The target is an archaeal addiction module protein, possibly one domain of it: MNKKIRVQDVFKSDLIPPNEINIMEMWLNSRVEKLEKLSDEKLKTLGERDKYSPDSKLAREILYRRNQK

The starting binder is a 126-residue nanobody: DVQLVESGGGLVQAGGSLRLSCAASGFTFSDNQMYWGRQAPGKGREWVSGISASGRFTAYASSVKGRFTISRDNAKNTLYLQMNNLKPEDTALYYCVKLRNDNYPFYLLDDRYAYWGQGTQVTVSS

Folding the sequences together gives this model.
């Protein structure tokens, strides 16, 4: 998968003002950088923790990308 | 305990420059994204700029983009804001900001969910 993870793919909440999307993308990329350092085992555990949390969604997406061939 | 100590504020003429610093302690600085926020007299808080833990990704409020540059030195646990072409509307108390829990970005402007330092005053005369 060549597509970057986008803010709209992770957040559906009214809590994020639409005019702050650029800071949210910086936050997202910072989280991806941190989570990509985790082992597959830790990412699996985090991804199974919560269906809707941002970090759980990101962990599942990182694992998905690691397993693409 | 998280401590954020801002410095480098002052009085400057419009069009001038200032460089703000934030000394951080009480957490692993290099693992944390960091932010600058500000509050002008009689106005609400607003975010100014943010930077990822590695420093590779940055973001700016539209009002400061092209004039302000955020940076960090992870070896010195220090966050910076270079402010150029300052305008009177940039007059504010400037804060170094860390999310209490960076799993949840939604409440950056709310001190219940972020640490804000004491701030450093920037005053831009016309």
């Amino acid at each position: 998968m060549n597509k970057k993870i986008r803010v709209q793919d992770v957040f559906k909440s009214d809590l994020i003002p639409p005019n702050e999307i650029n800071i949210m993308e910086m936050w997202l990329n910072s989280r991806v950088e941190k989570l990509e350092k985790l082992s597959d085992e830790k990412l699996k555990t985090l991804g199974e923790r919560d269906k809707y949390s941002p970090d759980s969604k990101l962990a599942r997406e990182i694992l998905y990308r690691r397993n693409q061939k | 305990d998280v401590q954020l100590v801002e410095s480098g504020g002052g009085l400057v003429q419009a069009g001038g420059s200032l460089r703000l610093s934030c000394a951080a302690s009480g957490f692993t600085f290099s693992d944390n994204q960091m932010y600058w926020g500000r509050q002008a007299p009689g106005k609400g808080r607003e975010w100014v700029s943010g930077i990822s833990a590695s420093g590779r990704f940055t973001a700016y409020a539209s009002s400061v983009k092209g004039r302000f540059t955020i940076s960090r030195d992870n070896a010195k646990n220090t966050l910076y804001l270079q402010m150029n072409n300052l305008k009177p509307e940039d007059t504010a108390l400037y804060y170094c900001v860390k999310l209490r829990n960076d799993n949840y970005p939604f409440y950056l402007l709310d001190d219940r969910y972020a640490y804000w330092g004491q701030g450093t005053q920037v005053t831009v005369s016309s």

The site is largely helical, running from target Asn22 to Lys34, with Phe11 and the Ser53 to Asp55 stretch also taking part. Residues are numbered sequentially along each chain, not by an antibody scheme. All structures and shifts in binding here come from computation, not experiment.

## Variant 1: position 52

What does Ser52His do in CDR2? It brings a large predicted loss, so the starting design remains the current lead. Binder Ser52 rests against target Ser30, whereas the histidine variant cannot be placed reliably on the target. The ring may be too bulky.

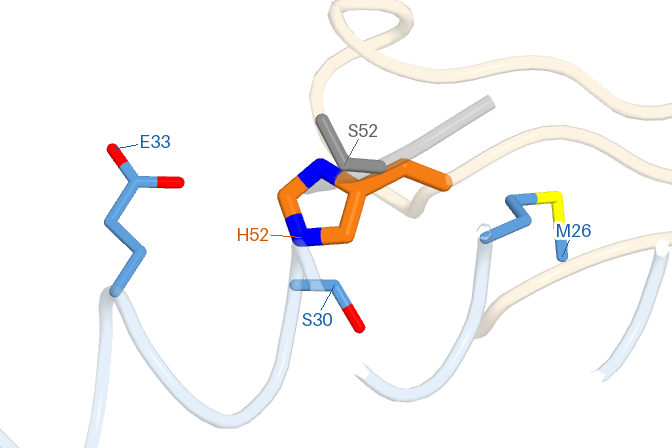
Ser52His is shown with target Met26, Ser30 and Glu33, with the old side chain gray, the new one orange and target residues blue. Throughout, dashed lines are the polar contacts of just the one model drawn; only those that persist from model to model count as bonds in the text.

## Variant 2: position 51

Does Ile51Val, one carbon smaller, matter in CDR2? Predicted binding is stronger, and this becomes the current lead. Either side chain only grazes target Met26, so the effect is probably indirect. Binder Gln33 and Phe57 now meet Met26, and binder Asn103 gains a backbone hydrogen bond to target Trp27, although binder Phe106 leaves target Phe11.

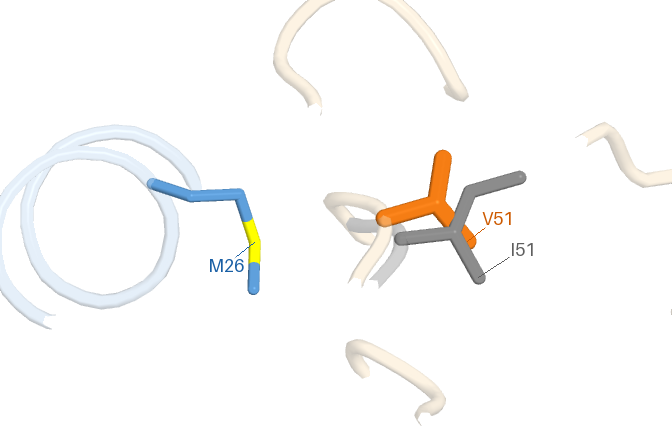
Ile51Val is shown beside target Met26.

## Variant 3: position 99

How does Leu99Asn fare in CDR3? It is predicted to be neutral and is not kept. Leucine only brushes target Trp27, and asparagine has no lasting contact. Contacts gained elsewhere in CDR3 may offset those lost in CDR1 and CDR2.

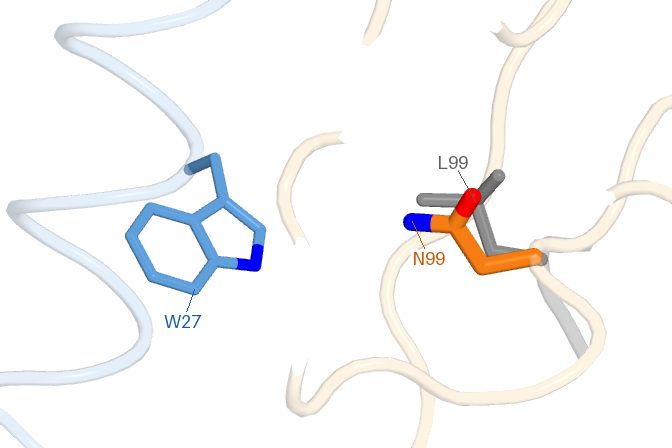
Leu99Asn appears with target Trp27.

## Variant 4: position 33

What happens when Gln33Glu adds a negative charge to CDR1? A large predicted gain makes this the current lead. Glutamine lies against target Met26 and Trp27. Glutamate keeps the Trp27 contact, hydrogen-bonds to target Ser30 and forms a salt bridge with target Arg31. Adding a complementary charge at nearly the same size probably explains the gain.

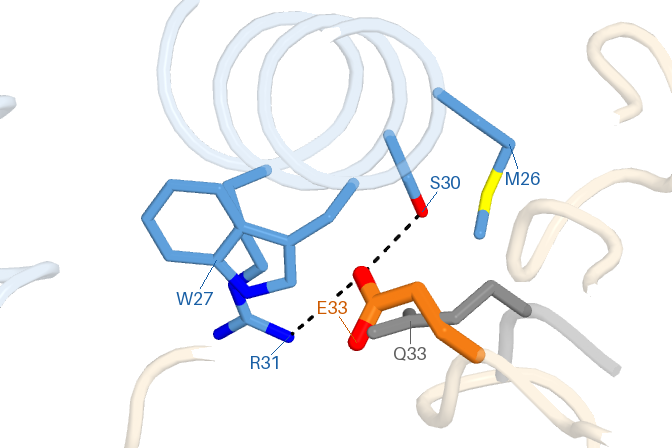
Gln33Glu is drawn with target Met26, Trp27, Ser30 and Arg31.

## Variant 5: position 50

What comes of adding a CDR2 side chain with Gly50Ile? The variant is predicted to bind far worse. Glycine scarcely reaches target Met26, while isoleucine contacts target Ile23, Met26 and Trp27. However, binder Glu33, Tyr35 and Ala59 lose their packing against target Ser30, Met26 and Ile23, respectively, suggesting that the bulk wedges the surfaces apart.

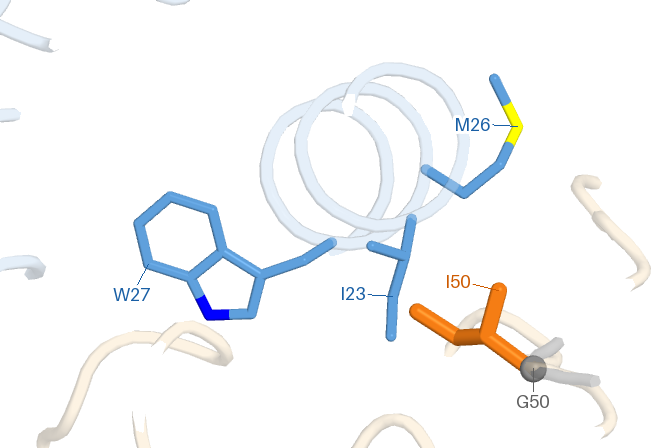
Gly50Ile appears with target Ile23, Met26 and Trp27.

## Variant 6: position 112

Does reversing a CDR3 charge with Arg112Glu matter? Predicted binding is about the same, and arginine stays. Neither residue holds a contact with the target, which may explain the tolerance, although binder Glu33 and Asp102 gain contacts with target Arg31.

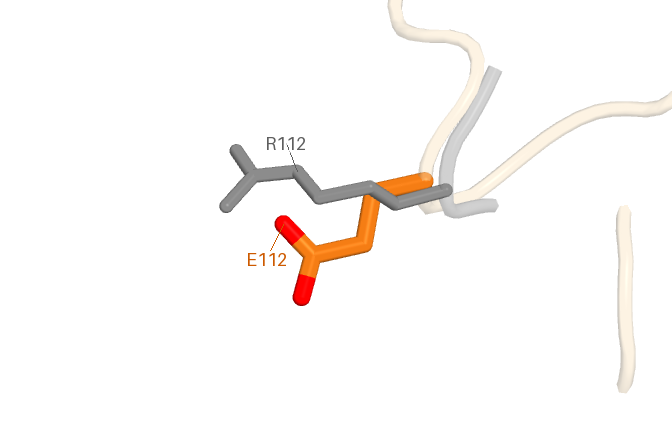
Arg112Glu is shown with no target residue near enough to draw.

## Variant 7: position 101

What if Asn101Gly removes a CDR3 side chain? The mutation is predicted to be neutral, leaving the current lead in place. Asparagine has no stable partner on the target and glycine only skims target Arg31, so the side chain seems dispensable.

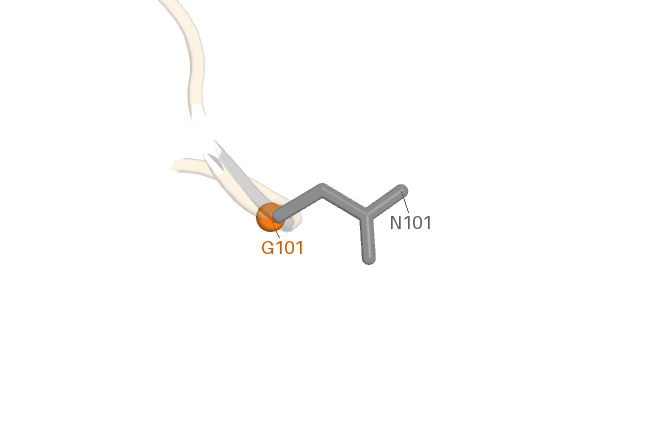
Asn101Gly appears with no target residue within drawing range.

## Variant 8: position 54

How does Ser54Asp play out in CDR2? It is predicted to be deleterious. Serine hydrogen-bonds to target Glu33, whereas aspartate puts a negative charge beside that same acid. Trading a hydrogen bond for repulsion is the likely cost.

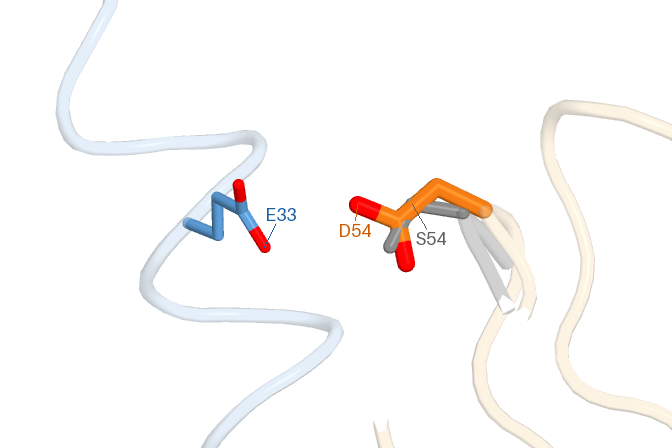
Ser54Asp is shown beside target Glu33.

## Variant 9: position 52

What does a long, positive side chain do in Ser52Arg? Predicted binding is far weaker. Serine sits against target Ser30, but with arginine no dependable binding arrangement emerges. As with histidine, lack of room is a plausible cause.

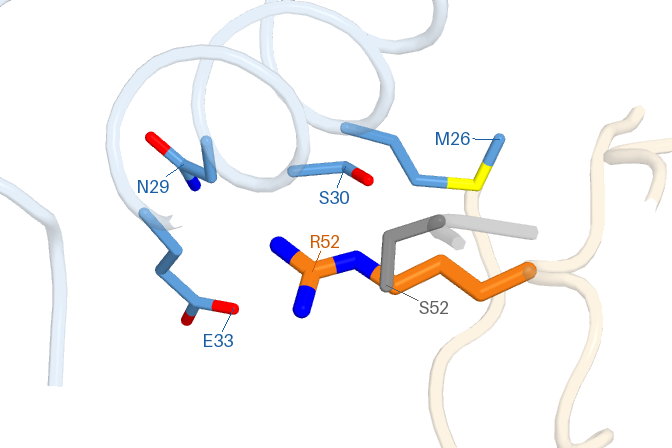
Ser52Arg is drawn with target Met26, Asn29, Ser30 and Glu33.

## Variant 10: positions 51, 57 and 102

How does Val51Ala + Phe57Gln + Asp102Asn compare with the current lead? It is predicted to bind more weakly. Binder residue 51 still grazes target Met26, while residue 57 keeps target Asn29 but loses Met26. Binder Asn102 escapes the like charge of target Asp55, yet gives up hydrogen bonds to target Ser53 and the Asp55 backbone, and now packs only against Ser53. No single mutation can be blamed.

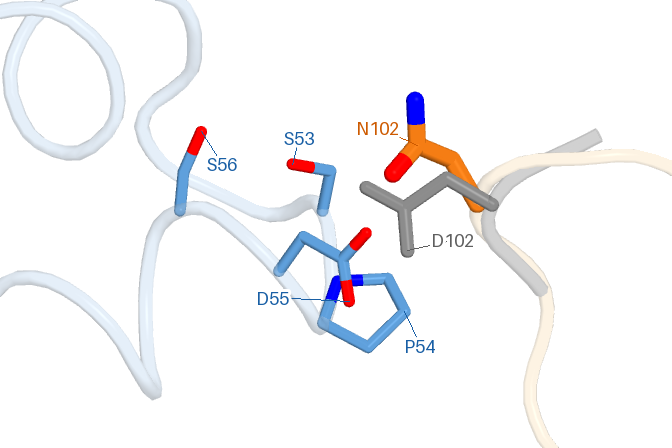
Asp102Asn appears with target Ser53, Pro54, Asp55 and Ser56.

## Variant 11: position 31

What does the aromatic ring of Asp31Tyr bring to CDR1? There is no clear predicted gain or loss, so aspartate stays. It lightly touches target Arg31 and Lys34, while tyrosine makes a backbone hydrogen bond to Lys34. Such a bond needs no ring, and the contacts added elsewhere bring no evident benefit.

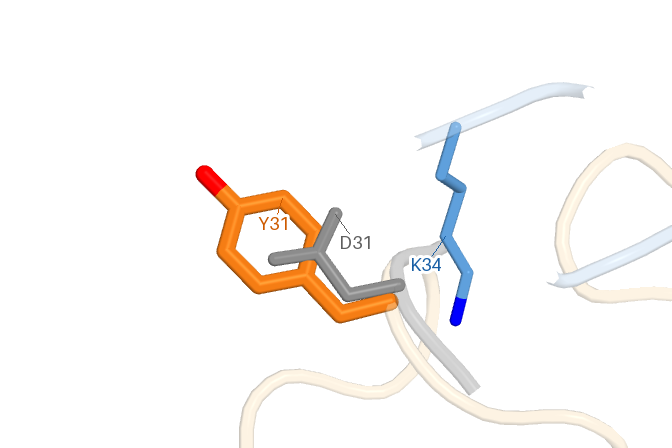
Asp31Tyr is shown beside target Lys34.

## Variant 12: positions 101, 104 and 106

What follows when Asn101Gly + Tyr104Lys + Phe106Arg alters CDR3? The variant is predicted to bind more tightly and becomes the current lead. Binder Lys104 keeps tyrosine's contacts with target Phe11, Trp27 and Pro54 and adds Met24, probably using its long hydrocarbon stem, but loses a hydrogen bond to the backbone of target Tyr52. Binder Arg106 gives up phenylalanine's contacts with target Ile16 and Met24.

Binder Gly101 skims target Arg31, and binder Asn103 regains a backbone hydrogen bond to target Trp27. Asn101Gly alone is predicted to be neutral, so the other mutations or the combination presumably matter, but the contacts do not settle how.

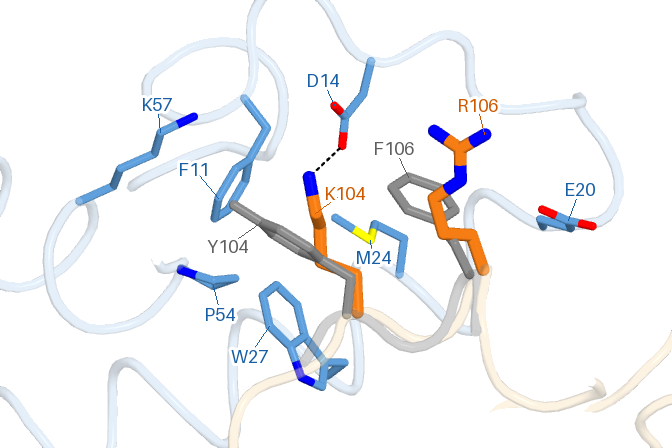
Tyr104Lys + Phe106Arg is drawn with target Phe11, Asp14, Glu20, Met24, Trp27, Pro54 and Lys57.

## Variant 13: positions 54, 56 and 57

How does a more hydrophobic CDR2 fare with Ser54Tyr + Arg56Ile + Phe57Leu? The predicted loss is large. Target Glu33 loses both its hydrogen bond from binder Ser54 and its salt bridge with binder Arg56. Tyrosine instead lies against target Glu33, Lys34 and Lys37, isoleucine finds no steady partner, and leucine keeps target Asn29 but not Met26. Stripping the acid of polar partners may be costly, though the mutations are not tested separately.

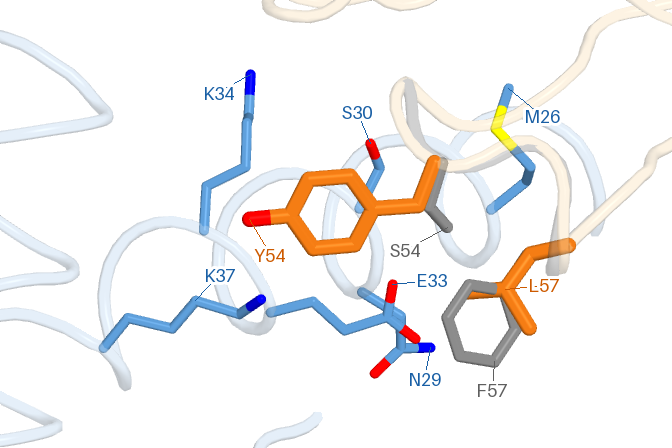
Ser54Tyr + Phe57Leu appears with target Met26, Asn29, Ser30, Glu33, Lys34 and Lys37.

## Variant 14: position 33

What if Glu33Asp shortens this acid in the binder's CDR1? The variant is predicted to bind much more weakly. In the current lead, glutamate forms salt bridges with target Arg31 and Lys34. Aspartate retains the hydrogen bond to target Ser30 and touches target Met26, but loses both bridges and the contact with target Trp27. Reach appears to matter alongside charge.

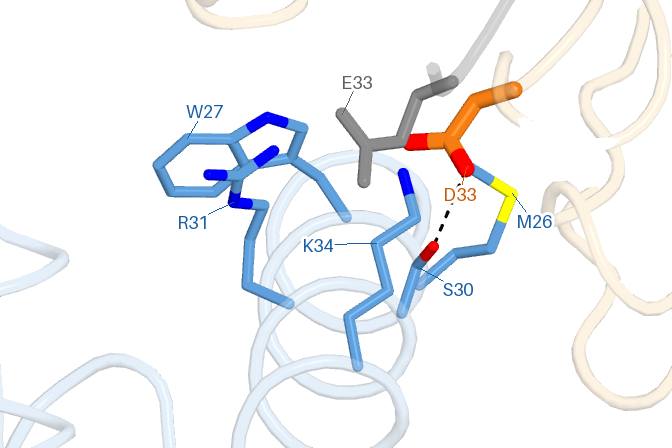
Binder Glu33Asp is shown with target Met26, Trp27, Ser30, Arg31 and Lys34.

## Variant 15: position 102

What does swapping a CDR3 acid for a ring do in Asp102Phe? It is predicted to be strongly deleterious. Aspartate, despite the like charge, packs against target Pro54 and Asp55 and hydrogen-bonds to the Asp55 backbone. Phenylalanine keeps only the packing with Asp55, and binder Asn103 loses its bond to target Trp27. These losses apparently outweigh any relief from repulsion.

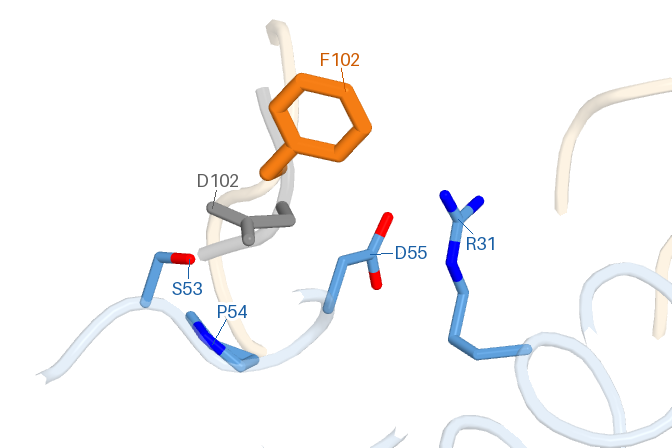
Asp102Phe is drawn with target Arg31, Ser53, Pro54 and Asp55.

## Variant 16: position 52

How does the nonpolar Ser52Leu behave? Predicted binding is much weaker. Serine's contact with target Ser30 gives way to a complex that cannot be modelled with confidence. Three chemically different, larger residues share this result, which points to a size limit.

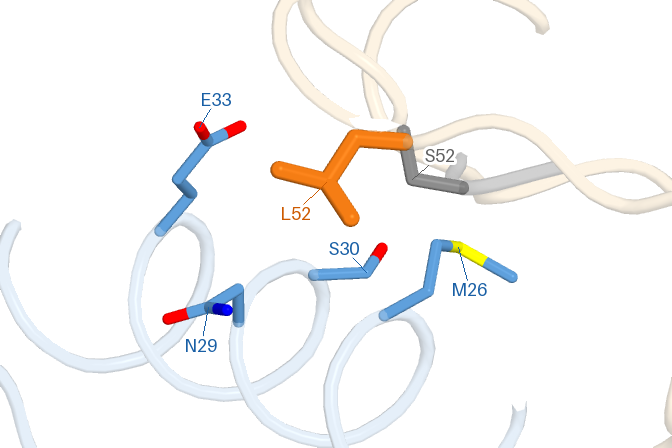
Ser52Leu appears with target Met26, Asn29, Ser30 and Glu33.

## What this target wants

The best design carries Gln33Glu + Ile51Val + Asn101Gly + Tyr104Lys + Phe106Arg. It is predicted to bind far better than the start, with a confidently modelled interface.

Its sequence is: DVQLVESGGGLVQAGGSLRLSCAASGFTFSDNEMYWGRQAPGKGREWVSGVSASGRFTAYASSVKGRFTISRDNAKNTLYLQMNNLKPEDTALYYCVKLRGDNKPRYLLDDRYAYWGQGTQVTVSS

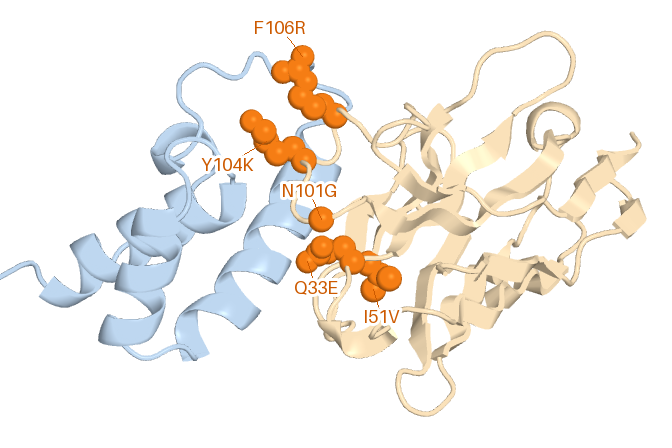
The final complex shows the target in pale blue and the binder in pale orange, with side chains that differ from the start as orange spheres.

The predictions favor matching the charges along the target helix. Binder position 33 does best with glutamate, long enough to reach target Arg31 and Lys34, while binder Ser54 and Arg56 offer target Glu33 a hydrogen bond and a positive charge. Binder Tyr35, Trp47, Phe57, Ala59 and Pro105 cover the nonpolar patch of target Ile23, Met24, Met26 and Trp27, though none is tested alone. In CDR3, the favored design has Asp102 bonding to the target backbone and a long side chain at 104 lying across target Phe11, Met24, Trp27 and Pro54.

The predictions disfavor bulk at binder positions 50 and 52, an acid at 54, a shorter acid at 33, phenylalanine at 102, and a CDR2 that trades its polar contacts for hydrophobic ones.